Side-chain replacements in a minibinder against a PaaI family thioesterase

The target is a PaaI family thioesterase from Burkholderiales, or possibly one domain of it. Every structure and binding outcome described here is computed, not measured.

Target sequence: MSEPALRSCDELPVPEGFVLREIGGPYFTALGPIYMKPTPQGGAVIALRVAHQHTNMAGMTHGGMLATLADGAFGINIAMLRKRRSGQVTVSLNADYLSPARPGDWLEAHVTVRRMGWQLAFADCLLQVGERLVLRATAVFSFVAASGTARPDAKDG

Starting binder, 92 residues: DEELEEYKAGLFVDEAEMKADIALQMEIAKKSKYLRELMREFVEEKLDLAEKLMKKLEESGDDSEEARRDYRRAQRIYRILLEVRRKLDALD

Predicted structure:
């Protein structure tokens, strides 16, 4: 097909296997279109196309954006791999910023859940463009009650 | 009994893993009132689940070795959770 070449970051092709998903709430979706590709392990690769809105004053990807993508990828993967449905919160997030990404780059978040414990989950994340590492992170998440017996509107039993 | 198996799945965990997580969560609970309250809510849910499991086993009339072992395990977890609740209360 003799289609015109893509002219902007938003028009670049989406790699095979990735599907647009509206997930992660308003803050996460404010990064722009979020794509997911399921993994054989039961989680997903989380990805986006880097856009101008993601850059700092030097034209490199903003560290806060990268941390947000990693945090969302952690949450999505931990939720997907947990047998029981429950809410969760980030307890800690540590990141090493290894190289920049630029507008037009296809940025992928690859999460490995290392331990799914009683109340805590421990995971690692790599953000990468192709084979180049952009960020590595570790996180601890805590599960929360499915229904809060201490919630203000709960009746005394 | 599908309900019984659901209760066991929600409550039974490796004790060493549970104690390790409790120790880490208590340190977090000392530093954050928000995370302390989330831990308390989780503990209360598990206490409720332990009570339900013990009650269901008592009502079943099953006196097999497996049922007795499950009851003692639920009782042990219940006691651990009561102590955790007490420790959380002491932080307030």

The binder sits against the target mainly through helices 2 and 3. Its Val13, Met18, Ile22 and Leu81 gather around target Trp118. Binder Asp21 forms a salt bridge with target Arg115 and hydrogen bonds to the backbone of Trp118, Gln119 and Leu120. Helix 3 runs past target Val89 and the stretch from Phe143 to Ala146. All replacements are in the binder, and each mutant is built on and compared with the current lead, initially this design.

The first mutant takes Phe42 to His and Glu44 to Leu. Phe42 lies against target Trp118, Gln119, Phe143 and Val144, while Glu44 has no consistent partner. It ranks far worse, with no reliable binding pose. A smaller, more polar ring may suit that largely hydrophobic patch poorly, though Leu44 could contribute.

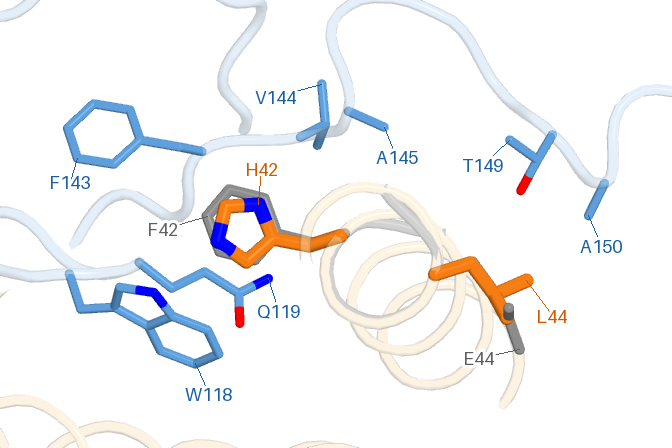
Phe42 to His and Glu44 to Leu, overlaid on the earlier pose near target Trp118, Phe143 and Val144, with old side chains gray, new ones orange and target residues blue. Only one of the repeated predictions is pictured each time, with dashes for its possible hydrogen bonds; the text goes by what most predictions agree on, which may be fewer bonds.

Next come Gln25 to Arg and Leu38 to Asn. Gln25 touches target Gln119 and Leu120 and hydrogen bonds to Ser142; Leu38 rests on target Val89 and Val144. The pair comes out far behind in the prediction and cannot be placed with confidence. Arginine may be too long for the glutamine's site, and asparagine offers the valines little nonpolar surface.

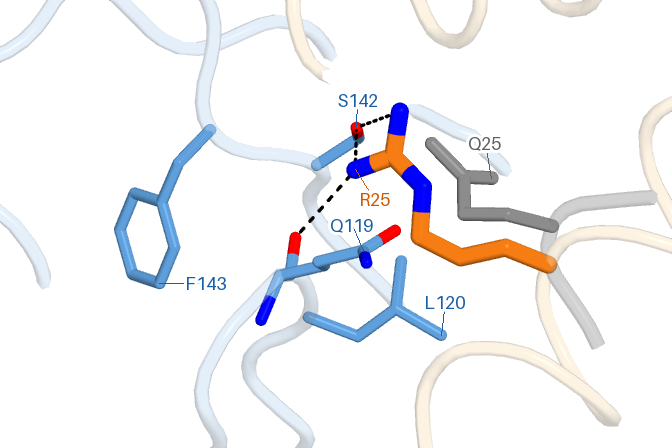
Gln25 to Arg beside target Gln119, Leu120 and Ser142.

Glu17 to Tyr is paired with Tyr34 to Phe. Glu17 touches target Gly117 and hydrogen bonds through its backbone to Arg115, while Tyr34 grazes target Val89. This is a much poorer predicted binder, and its placement is uncertain. A bulky ring at 17 might crowd the target loop, but the lost hydroxyl at 34 could also matter.

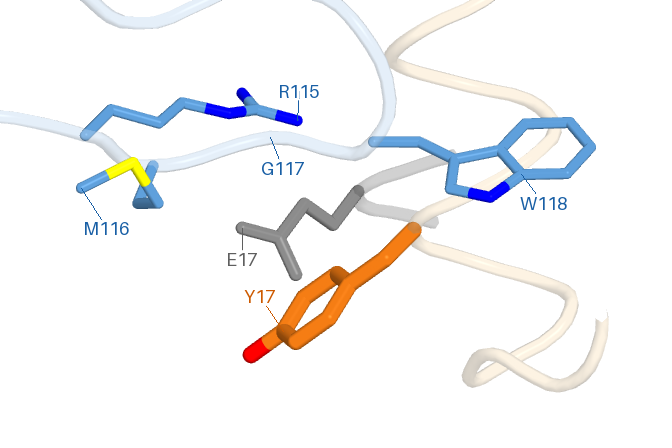
Glu17 to Tyr near target Arg115, Gly117 and Trp118.

Another mutant takes Tyr34 to Lys and Glu45 to Lys. Besides the light contact of Tyr34 with target Val89, this involves Glu45, which lies on target Ala145 and hydrogen bonds to the Ala146 backbone. It ranks far worse, without a dependable pose. Lysine's side chain cannot accept a hydrogen bond as glutamate's does, which may be part of the cause.

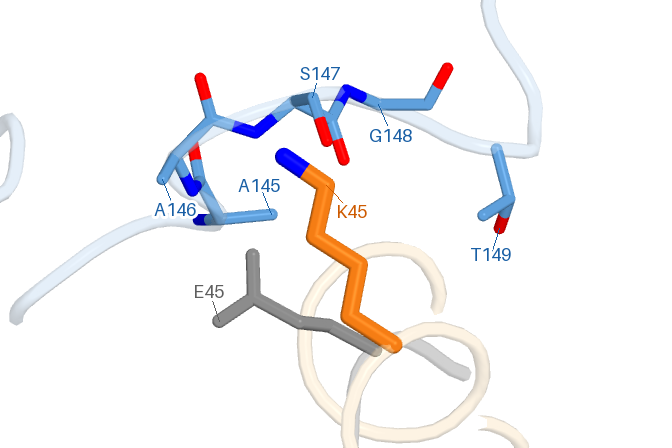
Glu45 to Lys, overlaid on the earlier pose beside target Ala145 and Ala146.

Leu38 to Lys, at the contact with target Val89 and Val144, comes with Glu44 to Asp, which has no regular partner. The ranking is about level, and the starting design remains the current lead. Lys38 keeps only Val144, probably through its hydrocarbon stem, and binder Lys46 no longer sits near the like charge of target Arg84. Leucine thus seems dispensable at 38.

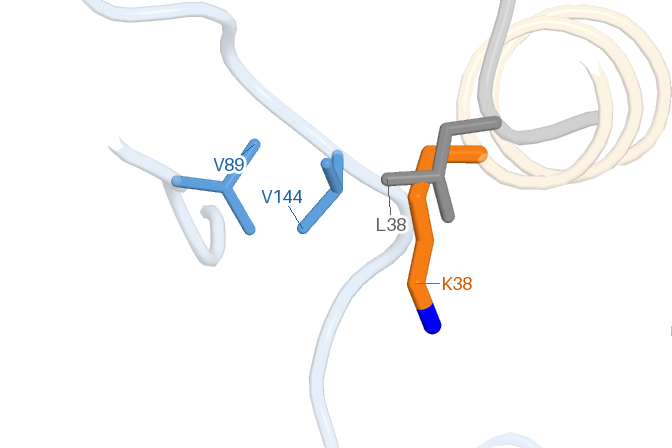
Leu38 to Lys with target Val89 and Val144.

Leu38 to Phe and Phe42 to Leu swap the side chains that share target Val144. The mutant comes out behind in the prediction. The pose shifts: Phe38 meets target Val89, Val91 and Ser142, while Leu42 only brushes Gln119, Leu120 and Ser142. A ring at 38 apparently cannot stand in for one at 42.

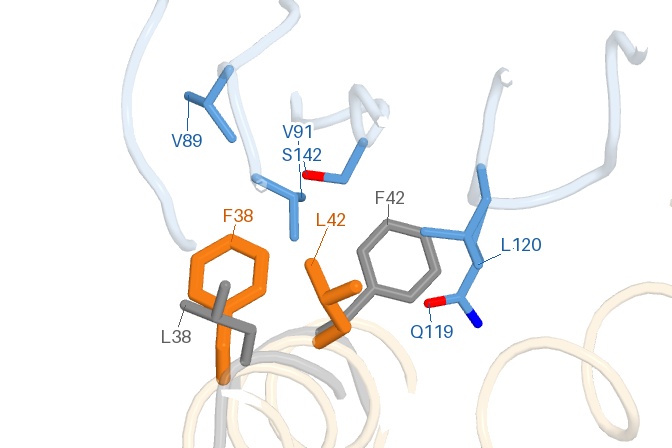
Phe42 to Leu and Leu38 to Phe near target Val89, Val91 and Gln119, with the old binder overlaid on the new pose.

Glu41 to Tyr and Glu45 to Trp alter a residue skimming target Ala145 and Ala150 and the one bonded to Ala146. The result is a far poorer predicted binder. Tyr41 reaches target Val144, and Trp45 spreads over Arg84, Ser86 and Phe143 to Ala145. However, the binder moves, losing the hydrogen bonds from 45 to target Ala146 and from 17 to target Arg115. The added packing seems not to repay those losses.

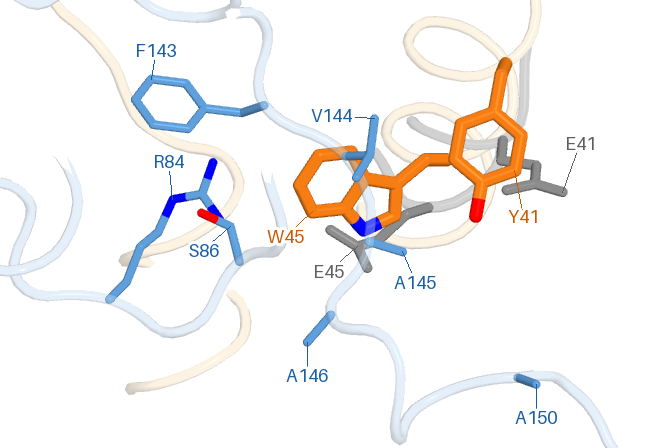
Glu45 to Trp and Glu41 to Tyr among target Arg84, Phe143, Val144 and Ala145.

Met18 to Trp changes a contact with target Trp118, and Gln25 to Thr changes the partner of target Gln119, Leu120 and Ser142. Together they rank worse. Trp18 still meets Trp118, but Thr25 scarcely reaches the target and loses the hydrogen bond, suggesting threonine is too short. Binder Glu45 also loses its bond to target Ala146.

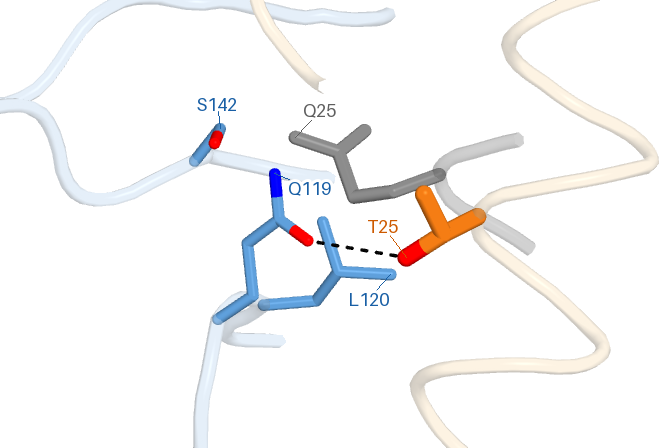
Gln25 to Thr facing target Gln119, Leu120 and Ser142.

Leu24 to Trp, over target Leu120 and Phe122, accompanies Phe42 to His at the patch around target Trp118 and Phe143. The prediction puts this mutant behind. Trp24 keeps both partners, whereas His42 holds Trp118 and Gln119 but gives up Phe143 and Val144. That reduced coverage is a plausible cause, along with another loss of the bond from binder Glu45.

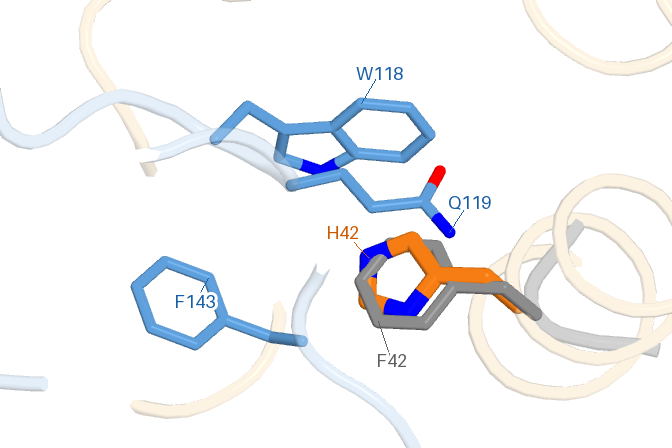
Phe42 to His near target Trp118, Gln119 and Phe143, with the old binder overlaid on the new pose.

Met18 to Tyr and Glu45 to Val revisit the contacts with target Trp118 and with Ala145 and Ala146. This mutant ranks far worse, and no trustworthy pose emerges. Valine cannot hydrogen bond through its side chain, consistent with a need for glutamate at 45, although the ring at 18 may share responsibility.

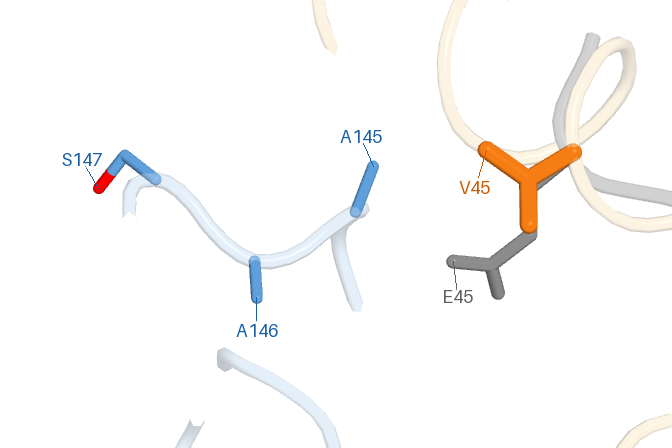
Glu45 to Val beside target Ala145, Ala146 and Ser147.

Leu38 to Val and Glu41 to Asp shorten the residue on target Val89 and Val144 and the one skimming Ala145 and Ala150. The mutant comes out ahead in the prediction and becomes the current lead. Val38 keeps Val144, Asp41 additionally grazes target Arg151, and binder Leu35 now meets target Val91. Shorter side chains may let helix 3 settle more comfortably, but neither replacement can be credited alone.

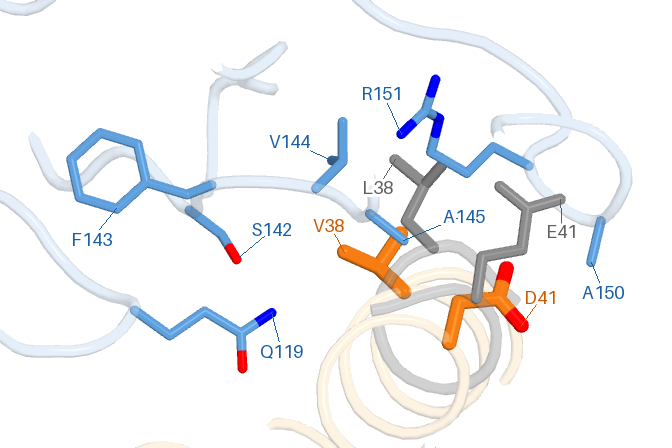
Leu38 to Val and Glu41 to Asp near target Val144, Ala145, Ala150 and Arg151.

Gln25 to Arg is then combined with Asp41 to Glu. In the current lead, Gln25 hydrogen bonds to target Gln119 and touches Leu120, and Asp41 lightly contacts target Ala145, Ala150 and Arg151. Predicted binding is far poorer, with no credible placement. Since the starting design tolerates Glu41, Arg25 is the likelier cause.

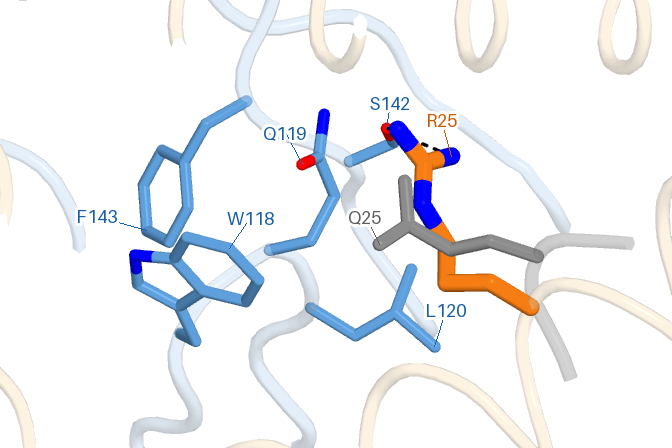
Gln25 to Arg near target Trp118, Gln119, Leu120 and Ser142.

Glu17 to Ala and Leu24 to Ile affect the backbone bond to target Arg115 and the packing on Leu120 and Phe122. This mutant ranks better, and both replacements enter the current lead. Those contacts persist, as a backbone bond needs no long side chain, and the backbone of binder Val38 gains a hydrogen bond to target Gln119. That may reflect subtly better seating; the local contacts do not explain the gain.

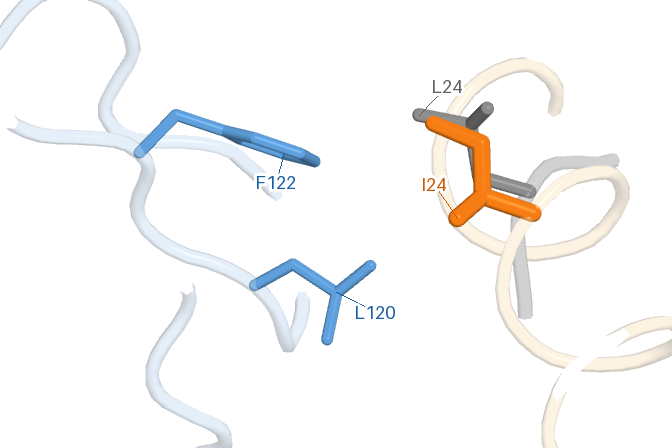
Leu24 to Ile against target Leu120 and Phe122.

Phe42 to Ala and Glu45 to Lys replace the ring on target Trp118, Gln119, Phe143 and Val144 and the acid bonded to Ala146. The mutant falls far behind in the prediction, which finds no convincing pose. Removing a broad packing surface and a hydrogen bond acceptor together probably leaves helix 3 poorly anchored.

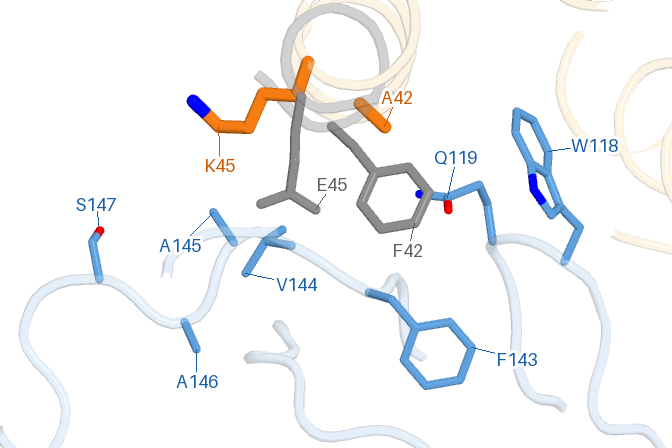
Phe42 to Ala and Glu45 to Lys along target Trp118, Phe143, Val144 and Ala146.

Phe42 to Tyr, at the same four target residues, comes with Arg73 to Glu on helix 4, which has no lasting target contact. This is a better predicted binder and takes over as the current lead. Tyr42 retains all four contacts and adds hydrogen bonds to target Arg82 and the Trp118 backbone. Its hydroxyl likely accounts for the gain, though Glu73, still without a partner, could act through charge.

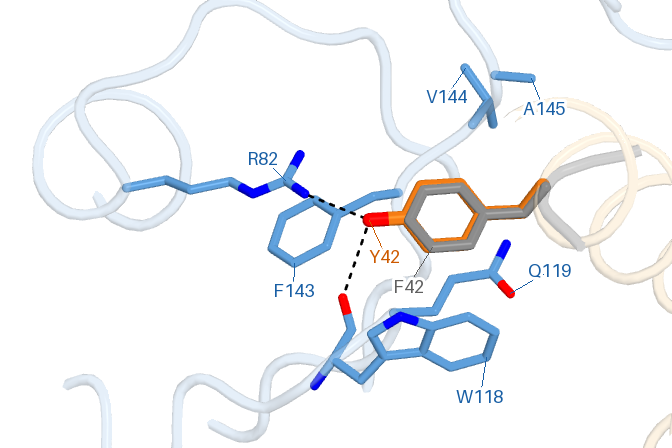
Phe42 to Tyr among target Arg82, Trp118, Gln119, Phe143 and Val144.

Glu37 to Trp is tried with Val38 to His. Glu37 brushes target Ala154, while Val38 now rests on target Val89 and bonds through its backbone to Gln119. The pair ranks worse. Trp37 only grazes target Gly148, and His38 touches Val89 and Val144 but lacks the backbone bond. As with phenylalanine, a rigid ring at 38 may hinder close seating.

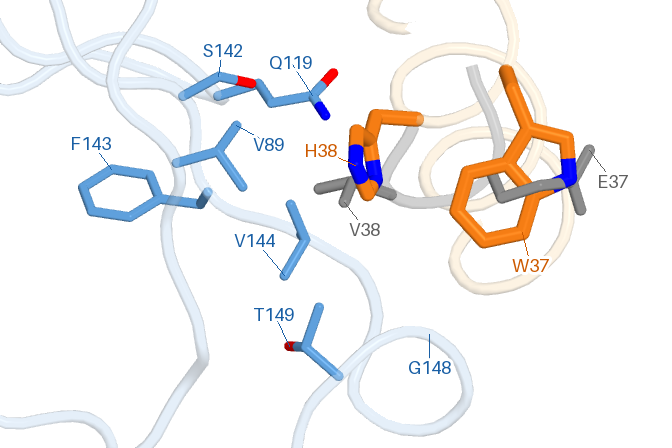
Val38 to His and Glu37 to Trp near target Val89, Gln119, Val144 and Gly148.

The best design overall therefore carries Ala17, Ile24, Val38, Asp41, Tyr42 and Glu73. It ranks far better than the start, with a confidently predicted interface.

Final binder: DEELEEYKAGLFVDEAAMKADIAIQMEIAKKSKYLREVMRDYVEEKLDLAEKLMKKLEESGDDSEEARRDYREAQRIYRILLEVRRKLDALD

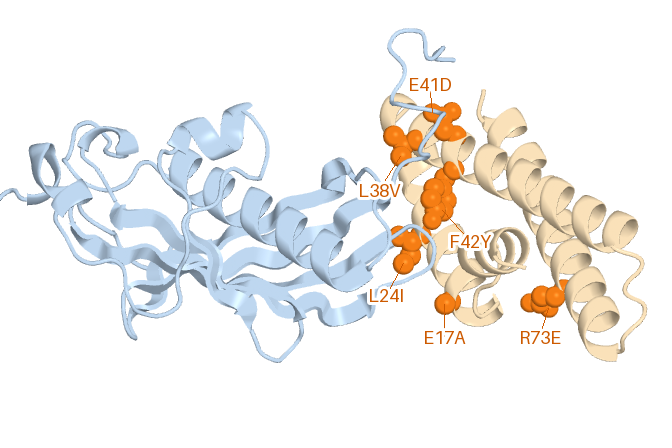
The final complex, with the target pale blue, the binder pale orange and side chains that differ from the start as orange spheres.

The predictions favor a binder that surrounds target Trp118 with hydrophobic side chains at 13, 18, 22 and 81, and keeps Asp21 bonded to target Arg115 and the adjoining loop, although of these only position 18 is varied here. Position 42 wants a six-membered aromatic ring, preferably tyrosine, which combines packing with hydrogen bonds. Glutamine at 25 and glutamate at 45 supply polar contacts of suitable reach, and every mutant altering either ranks worse. Aliphatic residues suit 24 and 38, over target Leu120 and Val89, and the favored design has short side chains at 17 and 41.

The predictions discourage arginine at 25, smaller residues at 42, lysine or hydrophobic residues at 45, and added rings at 17, 18, 24, 37, 38 or 41. Because the replacements all come in pairs, these preferences are inferences, firmest where several mutants agree.